# Editing a minibinder against a CoA-binding domain-containing protein

The starting design was an 81-residue minibinder that rested its first helix, a loop and several strands against its target, a CoA-binding domain-containing protein. All structures and binding outcomes described here were computed, not measured.

Target sequence: MDDIRDISDDEARVAELVRSARRIAVLGIKTEAQSDQPAFYVASYLQGAGVEVIPVPVYYPDVKTILGQQVYRRVADVPGPIDIVDVFRRGQDVAGHLDDLLAARPRAVWLQSGIRNDQVAERLVEAGILVVQDRCLMVEHRRHAGRG

Starting design: MEEKKVSIFKENFLEAFDKAYEEAEKILGADSGEMDQKLYTFDDDDSPILAQLTMRKGDKELIARFYRDNGKIKLDVYLIE

Modelled complex:
């Protein structure tokens, strides 16, 4: 069966998702101490561009805020609707978050550059969730949402 | 053939990232929505390279390389012809 909800190669649907997303949870976000790493600077970019960024770190148990926002330890604990869960977890580690992602019921799950897990993607698609794999949300946002 | 067009230091990654686009838009005569772009990131703590951004319009390609250097970001931008 063709998996039309994995939109990784559908430029028009990726552009529409990026232009419409307002609340983005960043799973696996790092802290200001790692500001030269994508798991931080992508979130910082999105916030500076007007996106409501919700930090969901996997590590740093004593950290209470990132980018001035309250952290949550599970995506499913984030109040209100989530447009995109932006995932910074290695492909082999994404599966451990599947139950959390399914419970959160975001509009889309976005696996960042170099991250792909087709089994997790299939499960998310079966649940009606859009999936993007192996793309950088910061680059796509600059490309599509910054156009006048 | 690779020609270095820019070599500069910035305080953080996003400032360098914005500068890379500014230079690419000037040299390629295009805004970011008109370019093919791909960002490659590196997670090797022992390597000084943090990322490489490729930006292409027509026959021209720019490569921006981002390096960790003493708490700052070194940005090198190359034109590939």
């Amino acid at each position: 069966m063709d998996d039309i909800r994995d939109i990784s190669d559908d430029e028009a649907r990726v552009a529409e998702l990026v232009r419409s997303a307002r609340r983005i949870a960043v799973l696996g976000i790092k802290t200001e101490a790692q500001s030269d790493q994508p798991a931080f600077y992508v979130a910082s970019y999105l916030q500076g561009a007007g996106v409501e960024v919700i930090p969901v770190p996997v590590y740093y148990p004593d950290v209470k805020t990132i980018l001035g926002q309250q952290v949550y330890r599970r995506v499913a604990d984030v109040p209100g609707p989530i447009d995109i869960v932006d995932v910074f977890r290695r492909g082999q580690d994404v599966a451990g978050h599947l139950d959390d992602l399914l419970a959160a019921r975001p509009r889309a799950v976005w696996l960042q550059s170099g991250i792909r897990n087709d089994q997790v993607a299939e499960r998310l698609v079966e649940a009606g969730i859009l999936v993007v794999q192996d793309r950088c949300l910061m680059v796509e946002h600059r490309r599509h949402a910054g156009r006048g | 053939m690779e020609e270095k067009k820019v070599s500069i230091f910035k305080e953080n990654f996003l400032e360098a990232f914005d500068k890379a686009y500014e230079e690419a838009e000037k040299i390629l005569g295009a805004d970011s929505g008109e370019m093919d772009q791909k960002l490659y990131t590196f997670d090797d703590d022992d390597s000084p390279i943090l990322a490489q951004l490729t930006m292409r319009k027509g026959d021209k390609e720019l490569i921006a390389r981002f390096y960790r250097d003493n708490g700052k970001i070194k940005l090198d931008v190359y034109l590939i012809e």

On the binder's first helix, Phe13 lay against target Tyr41, Leu14 against target Tyr41, Ser44 and Tyr45, and Phe17 against target Met138, Val139 and Arg142. That arginine also touched binder Tyr21, formed a salt bridge with binder Asp18, and hydrogen-bonded through its backbone to binder Ser32. On the binder's strands, Gln37 and Leu39 covered target Val139, Thr41 met target Pro38, and Leu50 and Arg68 engaged target Asp36.

Below, residues belong to the binder unless marked as the target's.

## 1. Lysine in place of Glu25

With lysine in place of Glu25, the binder was predicted to hold the target more tightly. Neither side chain at this helix position made a lasting target contact, but Ser32 now leaned on target Arg142 and binder Asp36 formed a salt bridge with target Arg143. Any benefit was presumably indirect. This mutant became the running best.

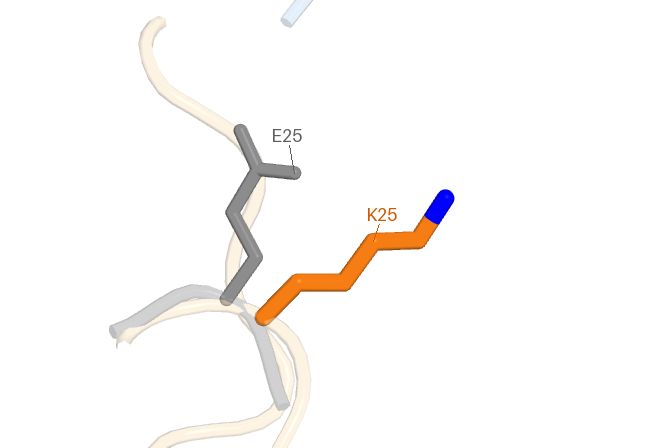
Lysine (orange) in place of Glu25 (gray), with no target residue, blue in other close-ups, near enough to draw. The close-ups each come from a single predicted structure, whose polar contacts are dashed; a bond that most other predictions lack is treated as absent in the text.

## 2. Arginine in place of Lys38

The predicted effect of arginine in place of Lys38 was neither stronger nor weaker binding. The lysine, on the second strand, had no steady partner, and the arginine only grazed target Asp134. The swap preserved the positive charge and was not kept.

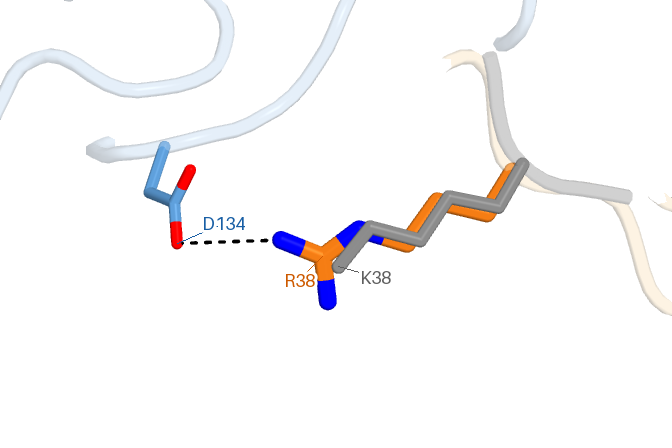
Arginine in place of Lys38, beside target Asp134.

## 3. Tryptophan in place of Phe17

With tryptophan in place of Phe17, the binder likely ranked alongside the running best. Both aromatic side chains reached from the helix to target Met138, Val139 and Arg142, so the larger ring apparently fitted without adding much. Phe17 stayed.

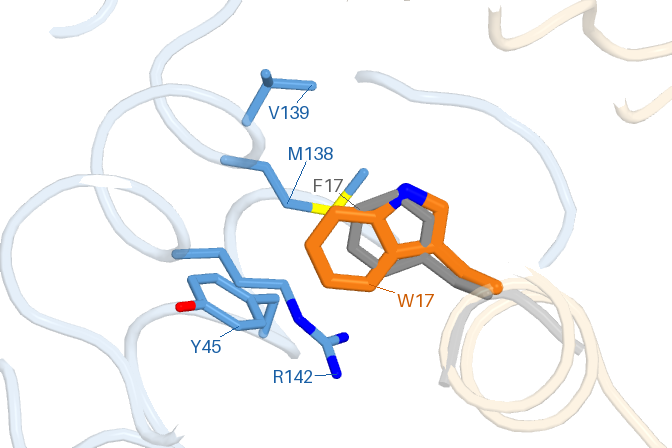
Tryptophan in place of Phe17, with target Tyr45, Met138, Val139 and Arg142.

## 4. Tyrosine in place of Leu39

According to the structural model, tyrosine in place of Leu39 decreased binding. This second-strand position left target Val139 for target Pro38 and Ser113, and the binder shifted. The loop gained contacts with target Arg143 and Cys136, but Leu14 lost target Tyr41 and Ser32 lost target Arg142. Leucine's compact, nonpolar side chain probably suited the valine better, and it was retained.

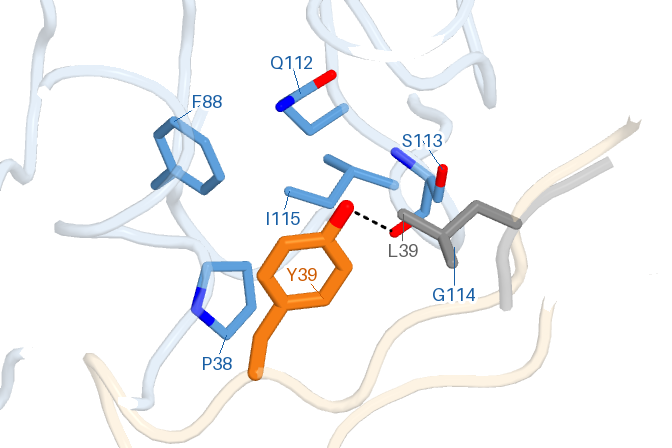
Tyrosine in place of Leu39, with the old binder laid onto the new pose, near target Pro38, Phe88 and Ser113.

## 5. Edits at Asp18, Gln37 and Leu39

In the mutant with methionine in place of Asp18, asparagine in place of Gln37 and phenylalanine in place of Leu39, predicted recognition of the target was far poorer than in the running best. The binder moved, position 18 lost its salt bridge, and both strand positions left target Val139. Asn37 instead met target Pro38, Tyr41 and Ser113, while Phe39 found no stable partner. Uncovering the valine may have hurt, though no edit was isolated. None was kept.

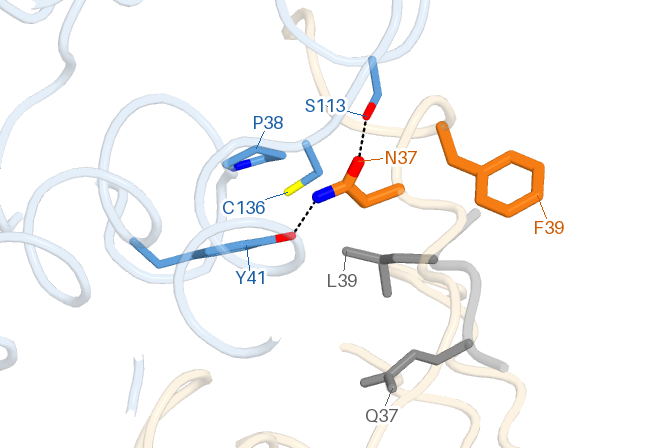
Asparagine in place of Gln37 and phenylalanine in place of Leu39, with the old binder laid onto the new pose, near target Pro38, Tyr41, Ser113 and Cys136.

## 6. Edits at Phe13, Arg65 and Arg68

With isoleucine in place of Phe13 and lysine in place of both Arg65 and Arg68, the design was predicted to bind more tightly. Ile13 still lay against target Tyr41, Lys68 preserved the salt bridge to target Asp36, and position 65 stayed out of contact. Phe17 traded target Arg142 for target Tyr41, Lys38 paired with target Asp134, and Leu39 reached target Cys136, although binder Asp36 lost its salt bridge. The smaller residue at 13 may have let its neighbours settle, but credit could not be divided. All three edits were carried forward.

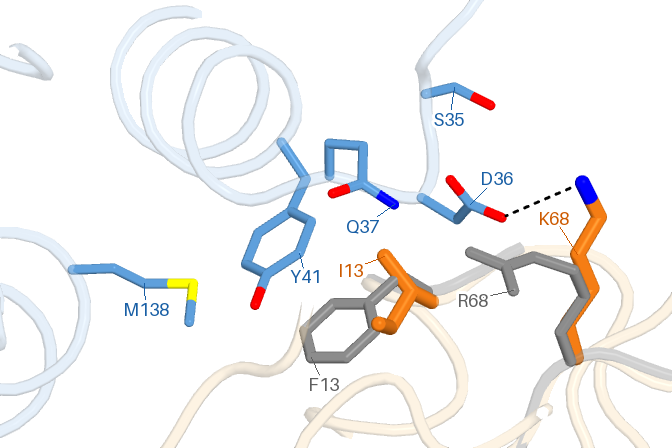
Isoleucine in place of Phe13 and lysine in place of Arg68, near target Asp36, Tyr41 and Met138.

## 7. Edits at Asp18 and Gly33

The expected effect of asparagine in place of Asp18 and tyrosine in place of Gly33 was much weaker binding. Neutral Asn18 lost the salt bridge to target Arg142, which Tyr33 only brushed from the loop. The binder shifted, gaining contacts that included target Phe88 and Ser113 but parting Lys38 from target Asp134 and Leu39 from target Val139. Either edit could have been responsible, and both were dropped.

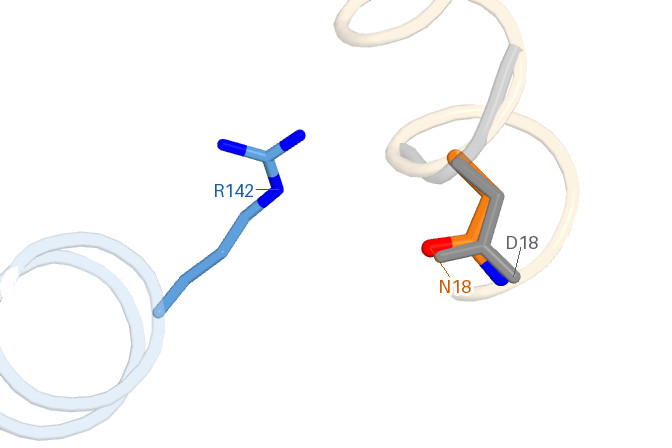
Asparagine in place of Asp18, beside target Arg142.

## 8. Edits at Tyr21 and Ser32

With tryptophan in place of Tyr21 and leucine in place of Ser32, the binder likely ranked above the running best. The tyrosine had touched only target Arg142, whereas the broader tryptophan also covered target Met138 and Val139. Leu32 stayed against the arginine, and the backbones of Gly33 and Met35 gained hydrogen bonds to target Arg143. These bonds and the wider nonpolar coverage seemed to outweigh two costs: Asp18 lost its salt bridge, and Lys25 came near the like charge of target Arg142. The pair entered the running best together.

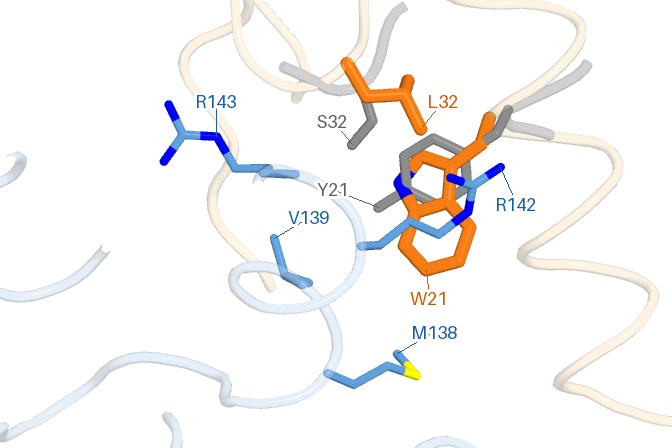
Tryptophan in place of Tyr21 and leucine in place of Ser32, with target Met138, Val139, Arg142 and Arg143.

## 9. Edits at Val6, Gly33 and Ser47

According to the structural model, histidine in place of Val6, isoleucine in place of Gly33 and aspartate in place of Ser47 greatly decreased binding. Positions 6 and 47 had no steady target contact before or after. Ile33 lost the backbone bond to target Arg143, the binder moved, and Trp21 left target Met138 and Val139. Isoleucine branches close to the backbone and may have strained the loop, though the other edits could have contributed. All were discarded.

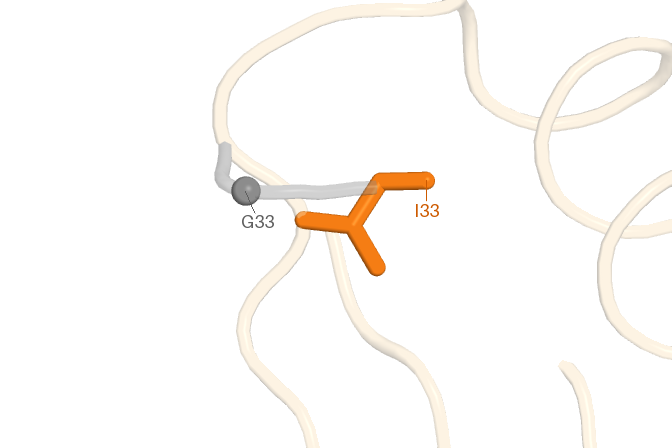
Isoleucine in place of Gly33, with the old binder laid onto the new pose and no target residue near enough to draw.

## 10. Edits at Phe17, Leu50 and Lys68

In the mutant with glutamate in place of Phe17, alanine in place of Leu50 and arginine in place of Lys68, modelled recognition was far poorer. Glu17 scarcely reached target Tyr41 and Met138, which the ring had covered, and the short Ala50 nearly lost target Asp36. Arg68 maintained the salt bridge there. Thinner packing and a charge beside a nonpolar patch were plausible causes. The running best stood.

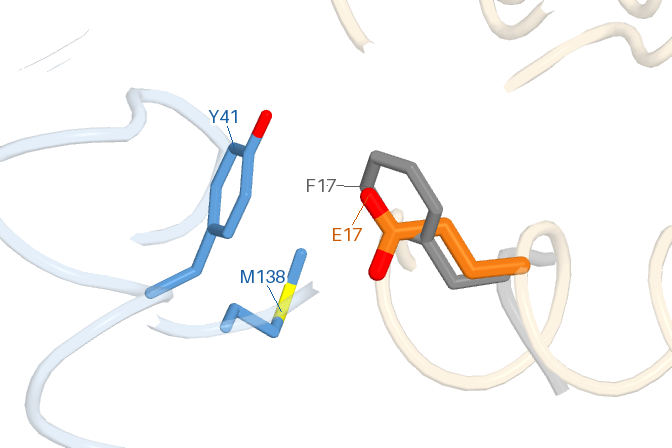
Glutamate in place of Phe17, with target Tyr41 and Met138.

## 11. Isoleucine in place of Leu14

With isoleucine in place of Leu14, the design was expected to bind about as well as the running best. This helix position kept target Ser44 and Tyr45 but lost target Tyr41, perhaps at little cost because Ile13 and Phe17 also covered that ring. Leu14 stayed.

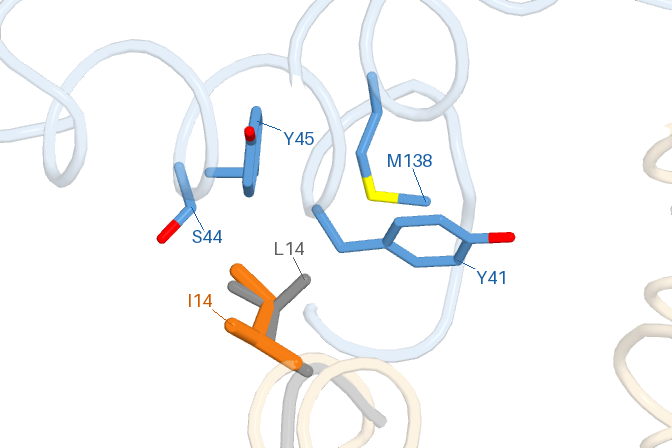
Isoleucine in place of Leu14, with target Tyr41, Ser44, Tyr45 and Met138.

## 12. Edits at Ile13, Leu32 and Ala51

The computed effect of glutamine in place of Ile13, glutamate in place of Leu32 and proline in place of Ala51 was far weaker binding. Gln13 still met target Tyr41, Pro51 grazed it as alanine had, and Glu32 added a salt bridge to target Arg142. However, Trp21 lost target Val139 and Gly33 lost its bond to target Arg143. Proline lacks a backbone amide hydrogen and may have disturbed the third strand, but two nonpolar interface residues had also become polar. No edit was kept.

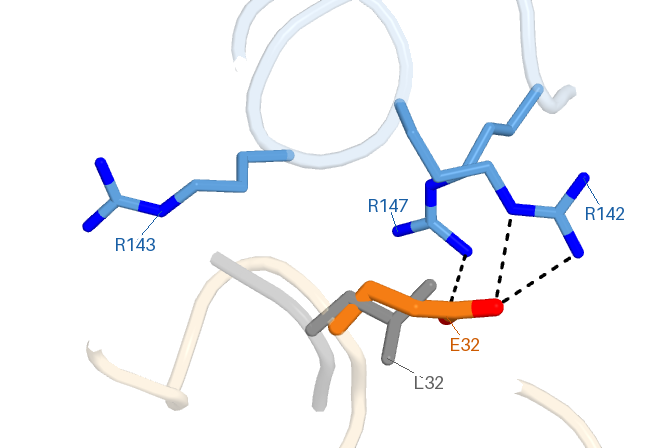
Glutamate in place of Leu32, with target Arg142, Arg143 and Arg147.

## 13. Serine in place of Gly33

With serine in place of Gly33, the binder likely ranked level with the running best. The hydrogen bond to target Arg143 came from the backbone and survived, suggesting that the loop did not strictly need glycine. The edit was not adopted.

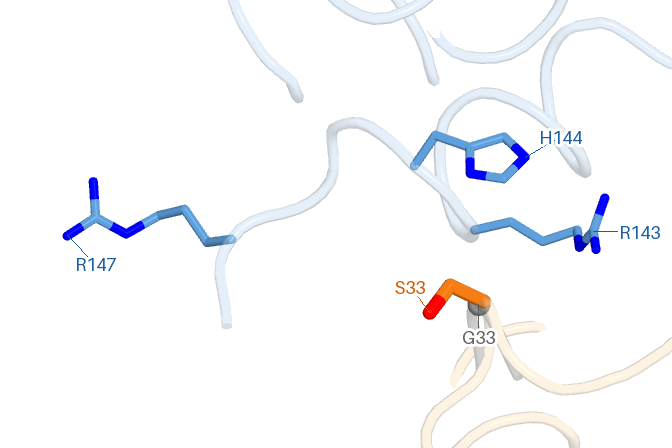
Serine in place of Gly33, with target Arg143, His144 and Arg147.

## 14. Edits at Gly33, Met35 and Ile49

According to the structural model, serine in place of Gly33, isoleucine in place of Met35 and leucine in place of Ile49 left binding essentially unaffected. Positions 33 and 35 kept their backbone bonds to target Arg143, which probably explained the tolerance, and loop position 49 remained out of contact. The running best was unchanged.

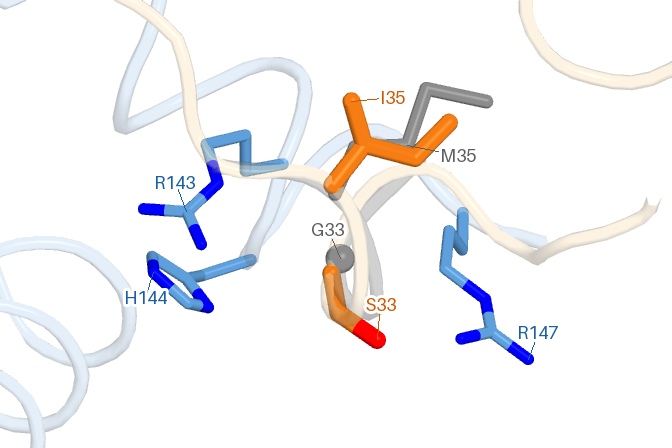
Serine in place of Gly33 and isoleucine in place of Met35, with target Arg143, His144 and Arg147.

## 15. Leucine in place of Ala51

In the mutant with leucine in place of Ala51, predicted recognition was far poorer than in the running best. Alanine had only brushed target Tyr41 from the third strand, whereas leucine pressed against it. Ile13 gained target Asp36, while Leu39 lost a backbone hydrogen bond to target Ser113. Crowding was possible, but the contacts did not fully explain so large a drop. Ala51 stayed.

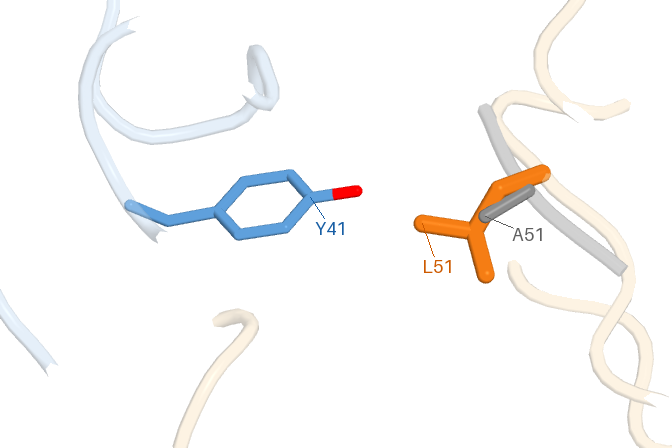
Leucine in place of Ala51, beside target Tyr41.

## 16. Edits at Leu14, Asp31 and Gly33

With tryptophan in place of Leu14, glutamate in place of Asp31 and aspartate in place of Gly33, the design was predicted to bind much more loosely. Trp14 exchanged target Ser44 for target Met138, and position 31 stayed out of contact. Asp33 lost the backbone bond and only skimmed target Arg143 and His144. Bulk on the helix or a loosened loop could have been the cause. The edits were dropped.

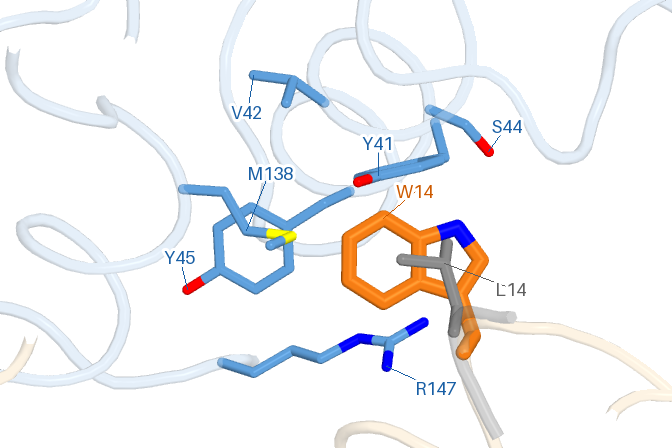
Tryptophan in place of Leu14, near target Tyr41, Ser44, Tyr45 and Met138.

## 17. Edits at Lys38 and Leu39

The predicted effect of leucine in place of Lys38 and glutamine in place of Leu39 was much weaker binding. Leu38 met target Val139 and Arg143 but could not reproduce the lysine's salt bridge and hydrogen bond with target Asp134. Polar Gln39 lost target Ser113, Cys136 and Val139, and the binder changed position. The strand appeared to need its charged and nonpolar residues in their original order. Neither edit was kept.

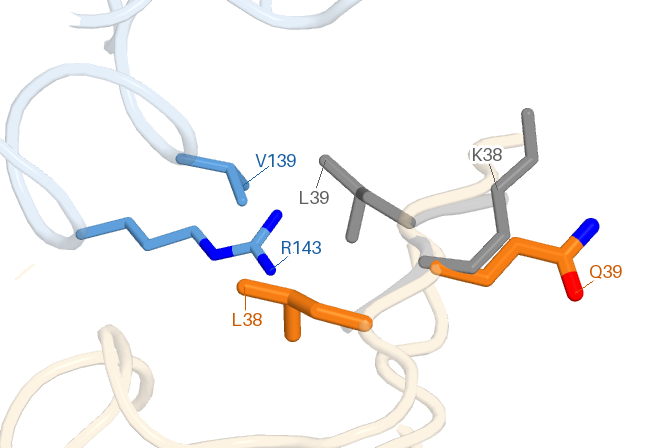
Leucine in place of Lys38 and glutamine in place of Leu39, with the old binder laid onto the new pose, near target Val139 and Arg143.

## 18. Edits at Asp31, Leu32 and Leu53

With alanine in place of Asp31, isoleucine in place of Leu32 and glutamate in place of Leu53, the binder likely ranked far below the running best. Position 31 still had no partner, position 32 moved from target Arg142 to target Arg143, and Glu53, like the leucine, grazed target Val139. Gly33 and Lys38 lost their hydrogen bonds to the target. A charge near the valine or a reshaped loop may have hurt. All three edits were discarded.

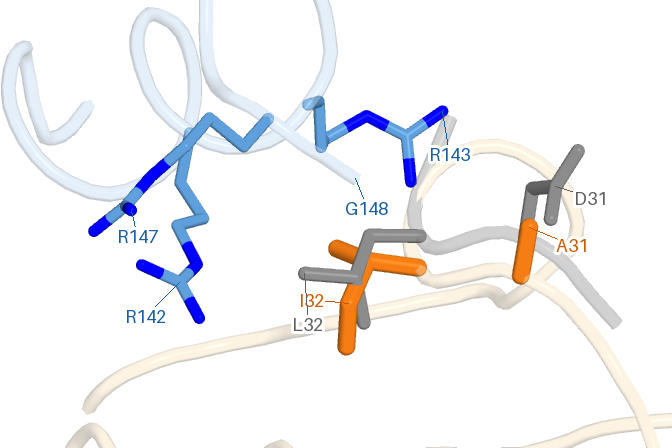
Alanine in place of Asp31 and isoleucine in place of Leu32, near target Arg142, Arg143 and Arg147.

## 19. Glutamate in place of Gly33

According to the structural model, glutamate in place of Gly33 left binding about the same. Glu33 kept the backbone bond, lay against target Arg143 and His144, hydrogen-bonded to the histidine and formed a salt bridge with target Arg19. The cost of ordering and desolvating a flexible, charged side chain may have cancelled these additions. Gly33 stayed.

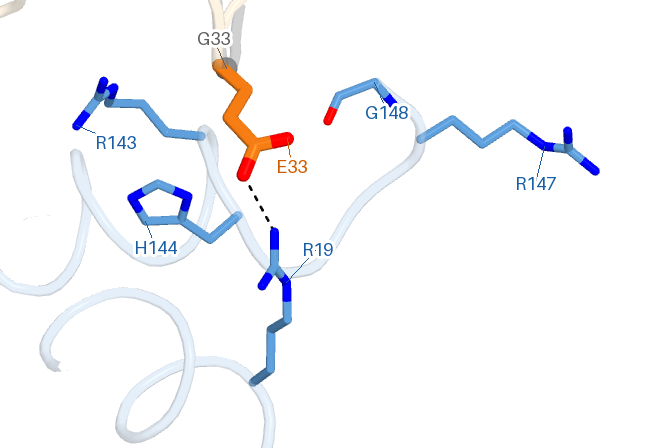
Glutamate in place of Gly33, near target Arg19, Arg143 and His144.

## The final design and what this target wants

The overall best was mutant 8, predicted to bind far better than the start and modelled with a confident interface. It carried isoleucine in place of Phe13, tryptophan in place of Tyr21, leucine in place of Ser32, and lysine in place of Glu25, Arg65 and Arg68.

Final design: MEEKKVSIFKENILEAFDKAWEEAKKILGADLGEMDQKLYTFDDDDSPILAQLTMRKGDKELIAKFYKDNGKIKLDVYLIE

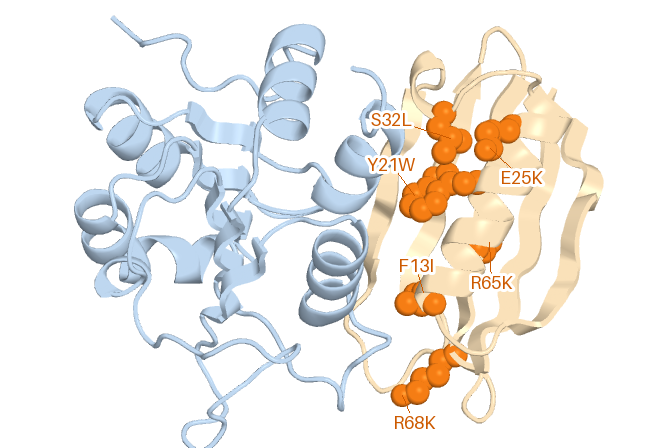
The final complex, with the target pale blue, the binder pale orange and side chains that differ from the start as orange spheres.

The predictions favored a nonpolar helix face, with aliphatic residues at 13 and 14 around target Tyr41 and Tyr45, and aromatic ones at 17 and 21 spanning target Met138, Val139 and Arg142. On the strands, they favored a positive charge at 38 for target Asp134, leucine at 39 for target Cys136 and Val139, and Leu50 with a positive residue at 68 for target Asp36. In the loop, they favored leucine at 32 and a backbone able to hydrogen-bond to target Arg143, which glycine, serine and glutamate at 33 all allowed.

The clearest things to avoid were tyrosine at 39 and leucine at 51, each of which lowered predicted binding alone. Polar replacements for nonpolar interface residues, and tyrosine, isoleucine or aspartate at 33, were suspect, though they appeared only alongside other edits. Every mutant that shifted the binder's pose ranked lower, and extra salt bridges were no guarantee of a predicted gain.